# Reshaping a minibinder against a bacterial DNA ligase

The target was a sequence from a bacterial DNA ligase, possibly a single domain of this enzyme, which seals breaks in the DNA backbone.

Target sequence: MEAYGVNMESKEQPLGSRFEGMTFVVTGTLPTLERKEAAALIEQQGGKVSGSVSKKTSMVLAGENAGSKLTKARELGIQVISEKELLDMLI

The starting minibinder, 86 residues long: SREERERYLRMIRRLYESAMREFKEKLREAKRRRSRRVLSSIIFMAEILYMAYERALRKAEEGEPEETARDFEELIEKLLRKARAQ

Co-folded model of the target and the binder:
Amino acid sequence: MEAYGVNMESKEQPLGSRFEGMTFVVTGTLPTLERKEAAALIEQQGGKVSGSVSKKTSMVLAGENAGSKLTKARELGIQVISEKELLDMLI
Amino acid sequence: SREERERYLRMIRRLYESAMREFKEKLREAKRRRSRRVLSSIIFMAEILYMAYERALRKAEEGEPEETARDFEELIEKLLRKARAQ
């Protein structure tokens, strides 16, 4: 399964709706934000944060030592992003 | 070492203070322009900066001060680049 990255070319969008209809899983240790803070930012933009990876998962935000959730995301072809990539989508 | 950790803690604080000073200037500019979209964007980024700063202080105290300072500096550069482009 090849997961093409979503083309997130910059378009100014209203705050609060960027992740509507999307489900994220956050795993591992992020470089600057706590996982709960990253989750809050995702939810503020209309996204849903789940504890487990499934075929309904839109993206996995993975930090250091992400473990089995990262492995499962790769097996299911789910896009994996870093904290830096999340911030690029938010700001 | 203790001296090294304290040096990086000072660096983290200076980086935060300088960035927040620039964010305050950008906030004033957005208010003068009466741009609610830019204003909201600047406020949002300032919130991210504050959350990252609080964690950077804890993380540098508890473990890896150099790596923490580097990660924090990279975050600041990203936020400032976006703010300046407003």
């Amino acid at each position: 399964m090849e997961a093409y990255g979503v083309n997130m070319e910059s378009k100014e969008q209203p705050l609060g709706s960027r992740f509507e209809g999307m489900t994220f899983v956050v795993t591992g240790t992020l470089p600057t934000l706590e996982r709960k803070e990253a989750a809050a930012l995702i939810e503020q933009q209309g996204g849903k944060v789940s504890g487990s990876v499934s075929k309904k998962t839109s993206m996995v935000l993975a930090g250091e030592n992400a473990g089995s959730k990262l492995t499962k995301a790769r097996e299911l072809g789910i896009q994996v992003i870093s904290e830096k990539e999340l911030l690029d989508m938010l700001i | 070492s203790r001296e090294e950790r304290e040096r990086y803690l000072r660096m983290i604080r200076r980086l935060y203070e300088s960035a927040m000073r620039e964010f305050k200037e950008k906030l004033r500019e957005a208010k003068r322009r009466r741009s609610r979209r830019v204003l909201s964007s600047i406020i949002f980024m300032a919130e991210i900066l504050y959350m990252a700063y609080e964690r950077a202080l804890r993380k540098a105290e508890e473990g890896e001060p150099e790596e923490t300072a580097r990660d924090f500096e990279e975050l600041i550069e990203k936020l400032l680049r976006k703010a300046r482009a407003q």

The site on the target combined a loop, running through Pro31, Thr32, Leu33 and Glu34, with a hydrophobic patch formed by helical Leu41, Leu87 and Leu90 and terminal Ile91. The binder faced it with its second and third helices.

All structures and binding outcomes here were computed, with nothing measured at the bench. A script chose the replacements, applying each set to the running best, initially the starting design. Replaced residues always belong to the binder, and the partners they touched belong to the target.

## Candidate 1

In p.Met45Leu/p.Arg58Lys/p.Asp71His, the helix 2 residues Met45 and Arg58 had respectively packed against Ile91 and formed a salt bridge with Glu34, while Asp71 in helix 3 had rested on Pro31.

On this prediction, the trio would make binding much weaker, so it was dropped. The model could not place the binder reliably, leaving no contacts to inspect. Lysine kept the charge, but its shorter reach may have mattered.

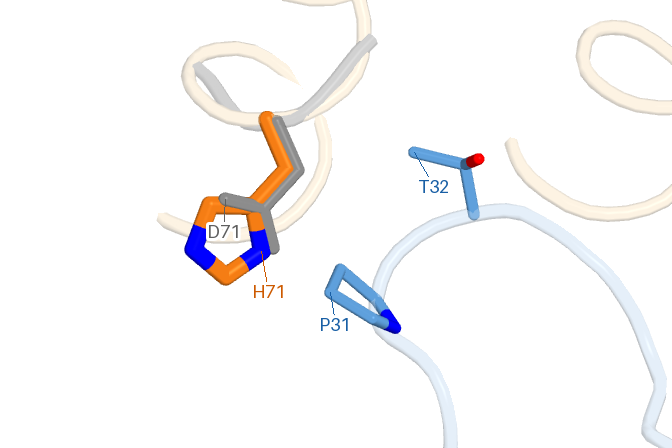
p.Asp71His laid onto the earlier pose near Pro31 and Thr32, with the old side chain gray, the new one orange and target residues blue. Here and below, any dashes link polar atoms that lie close in one sampled model; the text goes by what most predictions agree on, which may be fewer bonds.

## Candidate 2

The pair p.Ile48Leu/p.Leu75Phe changed Ile48 in helix 2, which lay against the target's Leu41 and Leu87, and Leu75 in helix 3, which met Thr32.

Seemingly, this variant's predicted affinity was far below that of the running best, which stayed. No dependable complex emerged. Both positions remained hydrophobic, suggesting that shape mattered at one or both.

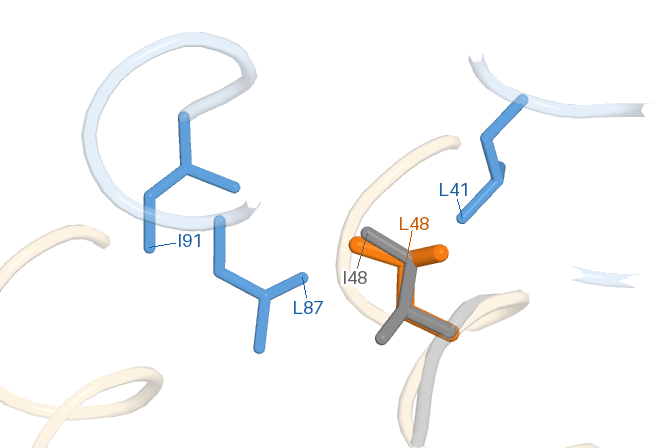
p.Ile48Leu on the earlier pose, with target Leu41, Leu87 and Ile91.

## Candidate 3

Next came p.Ser41Trp/p.Lys78Asn. Ser41 in helix 2 had only grazed Leu15. Lys78 in helix 3 had stretched along Lys84, Leu87 and Ile91 and paired its charge with Asp88.

Per the model, the pair probably lowered affinity sharply, and it was discarded. Its placement was uncertain. Asparagine lacks lysine's long hydrocarbon stem and charge, and tryptophan may have been too bulky.

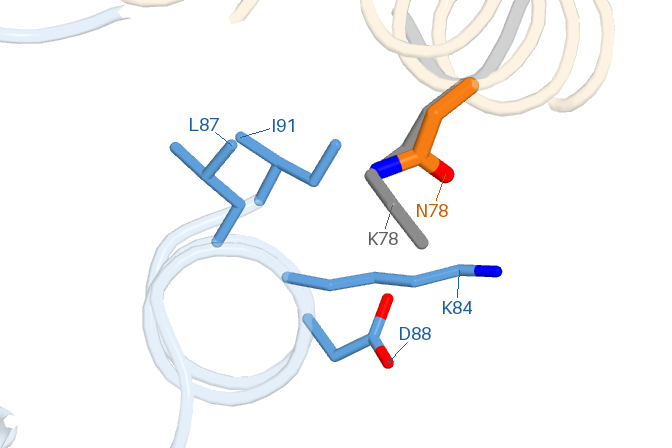
p.Lys78Asn on the earlier pose, with target Lys84, Leu87, Asp88 and Ile91.

## Candidate 4

Within helix 2, p.Arg37Gln/p.Met45Ile/p.Arg58Tyr altered the salt-bridge partners of Glu12 and Glu34, plus the methionine touching Ile91.

Against the running best, predicted binding came out far worse, and the set was left behind. No trustworthy arrangement was found, perhaps because neither neutral replacement could sustain a salt bridge.

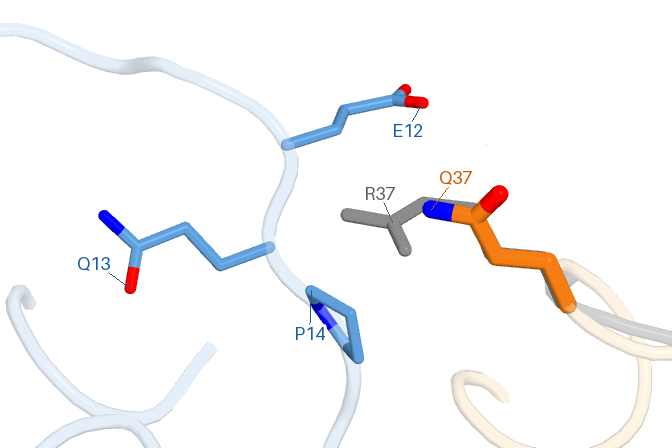
p.Arg37Gln on the earlier pose, with target Glu12, Gln13 and Pro14.

## Candidate 5

With p.Ser41Ala/p.Leu79Glu, the changes fell on the serine skimming Leu15 and a helix 3 leucine that leaned on Ile91.

Predicted affinity was classed as severely compromised, and neither replacement was kept. The binder had no convincing position. A carboxylate beside hydrophobic Ile91 was a plausible cause, though not tested alone.

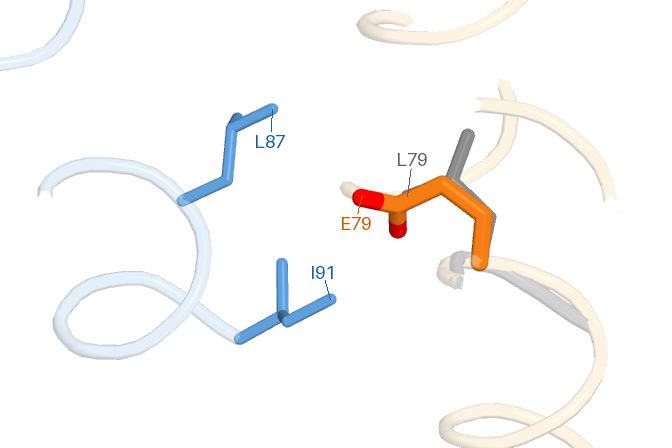
p.Leu79Glu on the earlier pose, with target Leu87 and Ile91.

## Candidate 6

In p.Arg14Glu/p.Met51Lys/p.Arg58Lys, helix 1's Arg14 had no lasting partner, helix 2's Met51 had nestled against the target's Leu33, Glu37 and Leu41, and Arg58 had paired with Glu34.

This combination was predicted to make binding far weaker and was rejected. The complex was unresolved. Putting a charge between two target leucines may have cost more than nearby Glu37 could repay.

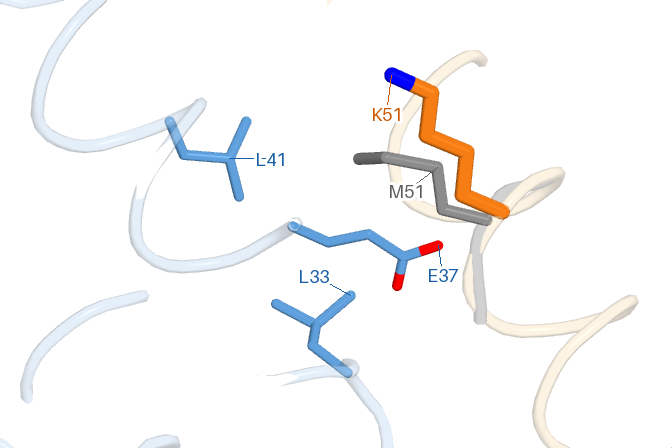
p.Met51Lys on the earlier pose, with target Leu33, Glu37 and Leu41.

## Candidate 7

Two aromatics arrived in p.Arg37Phe/p.Asp71Tyr, replacing the arginine paired with Glu12 and the aspartate on Pro31.

The variant's modelled affinity appeared much lower, so the running best held. Phe37 settled on Pro14, Tyr71 hydrogen-bonded to Glu83, and the binder's Phe44 picked up Gln45. However, Met45 left Ile91, Ile48 left Leu87, and Arg55 lost its hydrogen bond to the Leu33 backbone. New peripheral contacts apparently could not offset central losses.

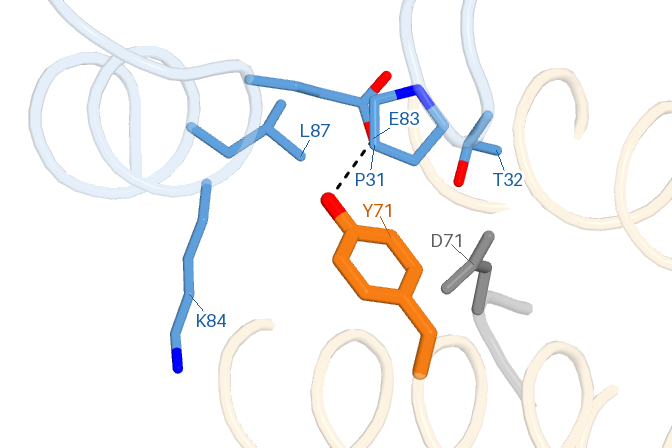
p.Asp71Tyr with target Pro31, Thr32, Glu83, Lys84 and Leu87.

## Candidate 8

The set p.Arg37Lys/p.Met51Phe/p.Leu75Phe altered the partner of Glu12, the methionine beside Leu33, and the leucine on Thr32.

According to the model, it probably cut affinity steeply, and it went no further. No reliable docking resulted. Rigid rings may have fitted poorly where aliphatic side chains had sat.

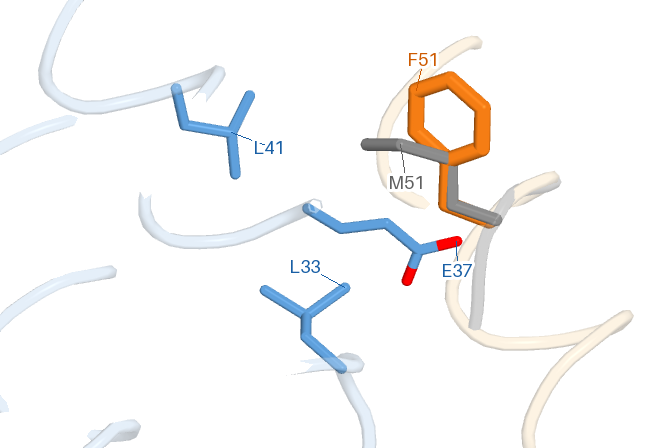
p.Met51Phe on the earlier pose, with target Leu33, Glu37 and Leu41.

## Candidate 9

For p.Phe44Arg/p.Lys59Phe/p.Lys78Ser, helix 2's Phe44 had covered the target's Leu15, Leu41 and Leu90, and Lys59 had hydrogen-bonded to the Pro31 backbone. Lys78 had spanned Lys84 to Ile91.

The computed comparison strongly favored the running best, which remained. The variant's position was indeterminate. A charge among leucines, a lost hydrogen-bond donor and a shortened side chain could each have contributed.

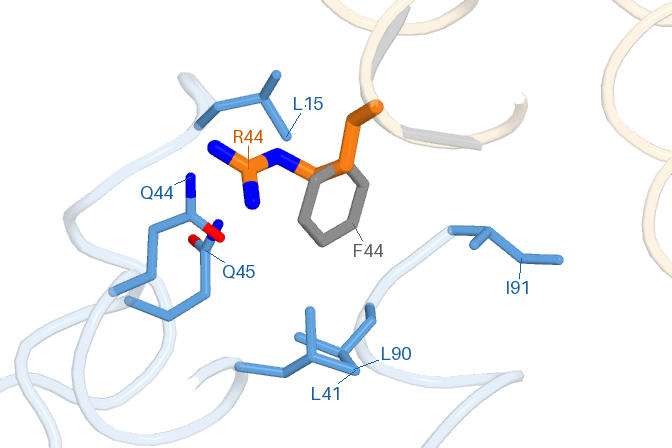
p.Phe44Arg on the earlier pose, with target Leu15, Leu41, Leu90 and Ile91.

## Candidate 10

The pair p.Met51Glu/p.Arg55Lys changed the methionine beside Leu33 and helix 2's Arg55. That arginine had hydrogen-bonded to the backbone of Leu30 and Leu33, lain along Thr32 through Glu34, and formed a salt bridge with Glu34.

Expected affinity fell into the badly compromised class, and the pair was dropped. No credible complex formed. Lysine cannot reproduce arginine's broad fan of donors, and Glu51 may have repelled the target's Glu37.

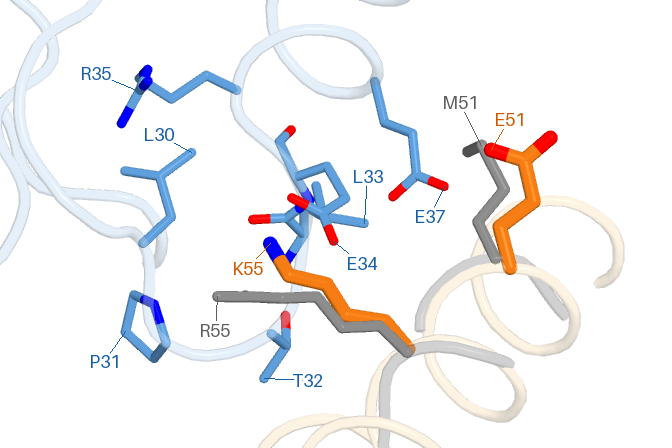
p.Arg55Lys and p.Met51Glu on the earlier pose, with target Leu30 through Glu34 and Glu37.

## Candidate 11

In p.Arg37Tyr/p.Arg55Met/p.Lys59Phe, the original residues had engaged Glu12, the loop around Leu33, and the Pro31 backbone, respectively.

On this prediction, binding would be far weaker, so nothing carried forward. The model offered no firm placement. Neither methionine nor phenylalanine has a side-chain donor, which probably left the loop's carbonyls unanswered.

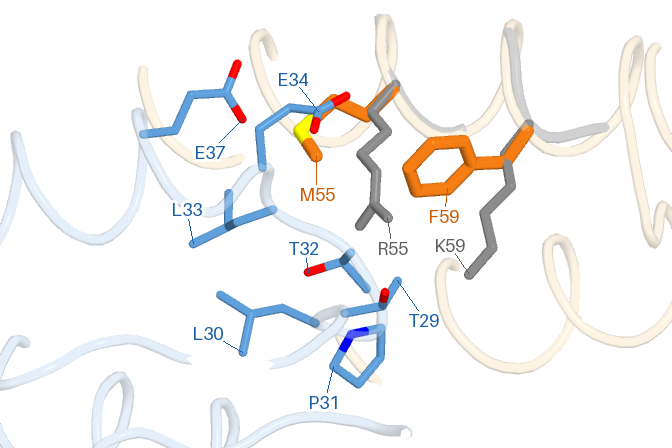
p.Arg55Met and p.Lys59Phe on the earlier pose, with target Thr29 through Glu34.

## Candidate 12

The set p.Ala52Gln/p.Asp71Gly/p.Leu79Ile replaced a helix 2 alanine that brushed Thr32 and Leu33, along with the residues resting on Pro31 and Ile91.

Predicted affinity seemed far lower than for the running best, and the set was discarded. Its docking was unreliable. Glutamine may have crowded the loop, while glycine can loosen a helix.

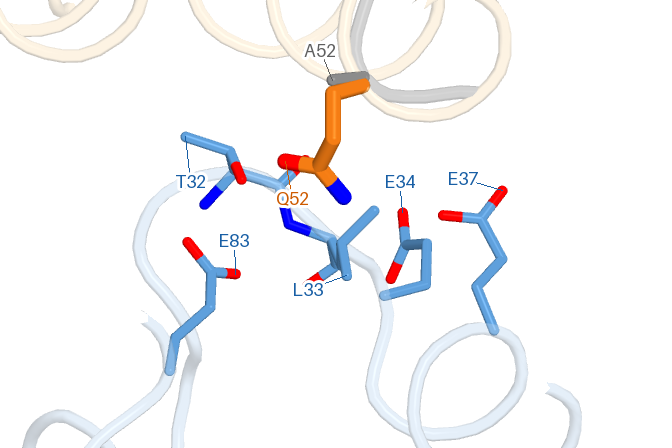
p.Ala52Gln on the earlier pose, with target Thr32, Leu33 and Glu34.

## Candidate 13

With p.Lys59Arg/p.Lys78Phe, two lysines changed: one had bonded to the Pro31 backbone, and the other had lain over Lys84, Leu87 and Ile91, pairing with Asp88.

Per the model, the pair probably boosted affinity, and it became the running best. Arg59 kept the Pro31 bond, and the binder's Arg55 added backbone hydrogen bonds to Pro31 and Thr32. Phe78 packed against Lys84, Leu87 and Asp88, giving up the salt bridge and Ile91. The binder's Phe44 reached Ile91, while Leu79 lost that contact and Lys82 lost its hydrogen bond there.

A firmer hold on the loop and a broad ring against the target helix may have outweighed those losses, though neither replacement could be credited alone.

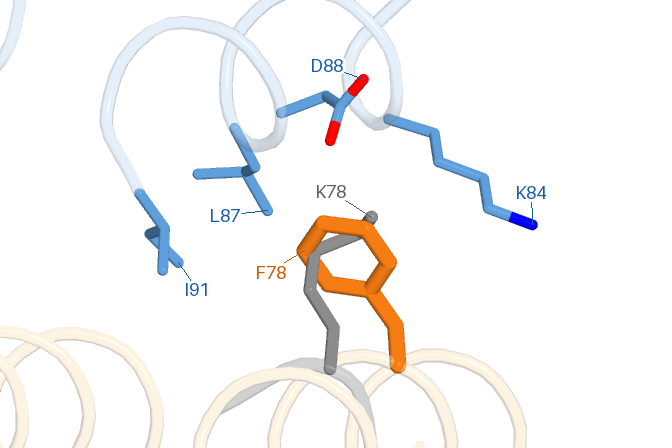
p.Lys78Phe with target Lys84, Leu87, Asp88 and Ile91.

## Candidate 14

On that new background, p.Met45Asp/p.Phe78Trp changed the methionine on Ile91 and the ring against Lys84, Leu87 and Asp88.

Predicted binding was worse than for the running best, which was retained. Asp45 found no stable partner. Trp78 reached the target's Leu41, Leu87, Leu90 and Ile91 and hydrogen-bonded to the Leu87 backbone, but the binder shifted. Its Phe44 traded Leu90 and Ile91 for Ala40, Ile48 traded Leu87 for Glu37, and Arg55 gained a salt bridge to Glu37. The larger ring, the new charge or both may have pushed helix 2 away from its hydrophobic seat.

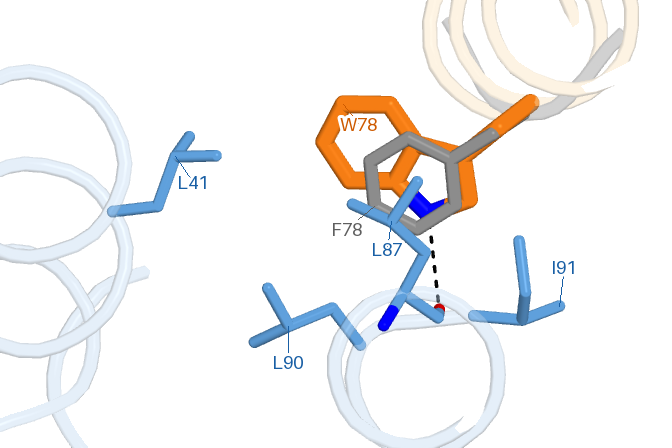
p.Phe78Trp with target Leu41, Leu87, Leu90 and Ile91, the old binder laid onto the new pose.

## Candidate 15

The trio p.Ala52Leu/p.Arg55Gln/p.Asp71Ile faced the loop, where Ala52 had skimmed Thr32 and Leu33, Arg55 had bonded along the backbone and to Glu34, and Asp71 had touched Pro31.

Computed affinity was classed as heavily compromised, and the trio was rejected. No secure placement remained. Shorter, neutral glutamine probably could not replace arginine's network.

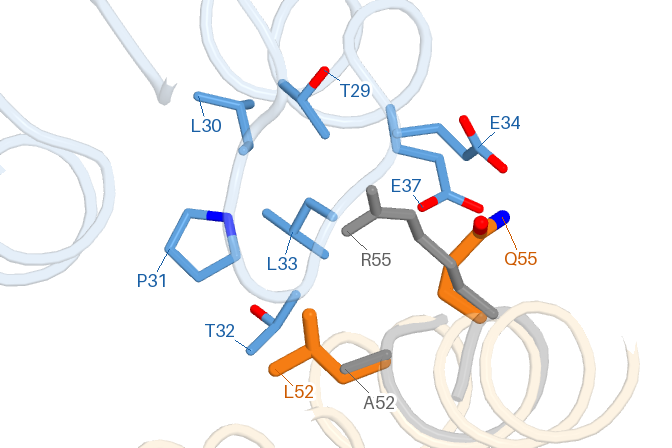
p.Arg55Gln and p.Ala52Leu on the earlier pose, with target Thr29 through Glu34.

## Candidate 16

In p.Arg59Trp/p.Leu75Val/p.Phe78Ile, the outgoing residues had met the Pro31 backbone, Thr32, and the helix around Leu87, respectively.

These changes were predicted to weaken binding greatly and were not kept. The complex was poorly defined. Valine and isoleucine offered less surface and suit helices less well, which may have undermined helix 3.

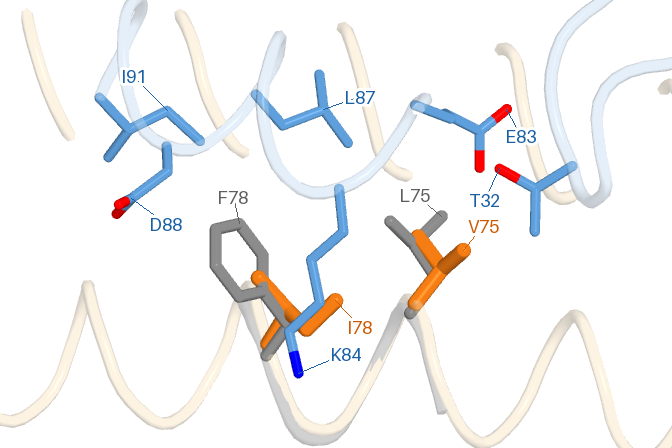
p.Phe78Ile and p.Leu75Val on the earlier pose, with target Thr32, Lys84, Leu87 and Asp88.

## Candidate 17

The set p.Arg59Lys/p.Asp71Arg/p.Leu75Ile restored the lysine beside Pro31 and changed the helix 3 residues touching Pro31 and Thr32.

Modelled affinity looked far lower, leaving the running best in place. The binder could not be positioned with confidence. Since the starting design had docked with Lys59, suspicion fell more on the charge reversal or the reshaped leucine.

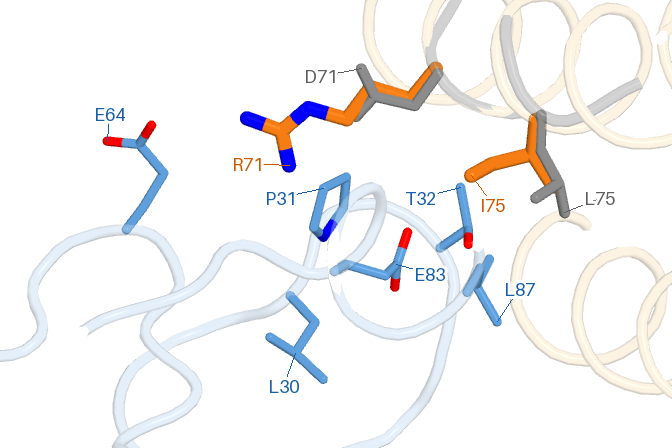
p.Leu75Ile and p.Asp71Arg on the earlier pose, with target Leu30, Pro31, Thr32 and Glu83.

## Candidate 18

In helix 2, p.Arg36Phe/p.Arg58Met replaced one arginine with no persistent partner and another paired with Glu34.

The model indicated a probable large drop in affinity, and the pair was dropped. Neither new residue held a steady contact, and the binder's Arg55 lost its bond to the Pro31 backbone. Removing the Arg58 salt bridge may have loosened the hold on the loop.

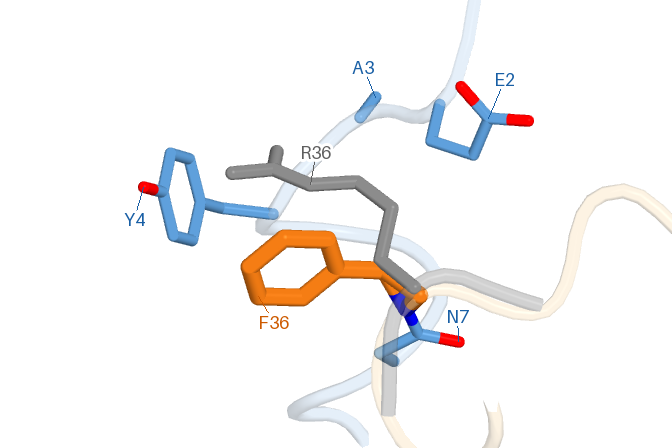
p.Arg36Phe with target Glu2, Ala3, Tyr4 and Asn7, the old binder laid onto the new pose.

## Candidate 19

For p.Arg5Val/p.Ser41Leu/p.Phe44Leu, helix 1's Arg5 had no regular partner, Ser41 now just brushed Ile91, and Phe44 covered the target's Leu41, Leu90 and Ile91.

Predicted binding came out better, making this the running best. Val5 made no lasting contact. The binder's new Leu41 packed against Ile91, while its Leu44 only grazed the target's Leu41, Gln44 and Leu90. Shifting hydrophobic bulk one helical turn may have improved the fit, although the contacts did not fully explain the gain.

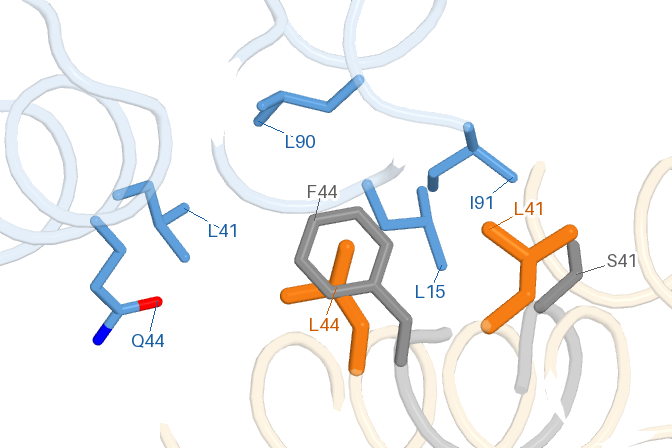
p.Phe44Leu and p.Ser41Leu with target Leu15, Leu41, Gln44, Leu90 and Ile91.

## What the predictions favored

The overall best was candidate 19, carrying p.Arg5Val/p.Ser41Leu/p.Phe44Leu/p.Lys59Arg/p.Lys78Phe. Its interface was confidently modelled, and its predicted binding was far better than the starting design's.

Final sequence: SREEVERYLRMIRRLYESAMREFKEKLREAKRRRSRRVLSLIILMAEILYMAYERALRRAEEGEPEETARDFEELIEFLLRKARAQ

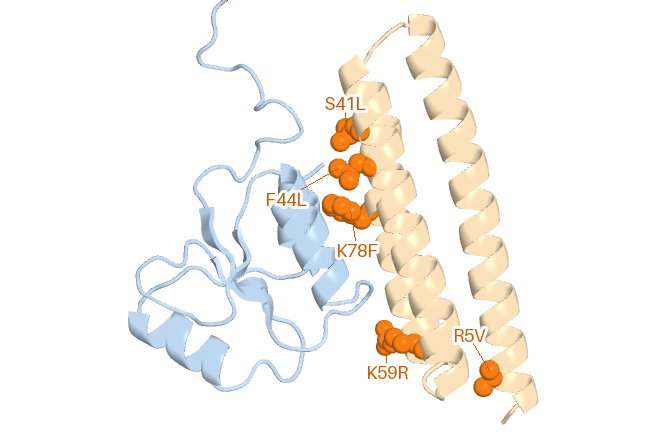
The final complex, with the target pale blue, the binder pale orange and side chains differing from the start as orange spheres.

At the target's loop, the predictions favored long, positive hydrogen-bond donors. The binder's Arg55 bonded to the backbone from Leu30 through Leu33, Arg55 and Arg58 paired with Glu34, and Arg59 bonded to Pro31. Small Ala52 and aliphatic Leu75 fitted against Thr32, with Asp71 beside Pro31.

On the hydrophobic patch, they favored nonpolar side chains of the right shape: the binder's Leu41 and Met45 on Ile91, Ile48 and Met51 around the target's Leu41, and Phe78 against Leu87. At the edge, the binder's Lys82 paired with Asp88, though its Arg81 sat near the like-charged Lys84.

Because replacements always came in groups, the cautions apply to combinations. The predictions disfavored sets that put charges at binder positions 44, 45, 51 or 79, enlarged Ala52, replaced Arg55 or Arg58, or altered Asp71 or Leu75, even conservatively.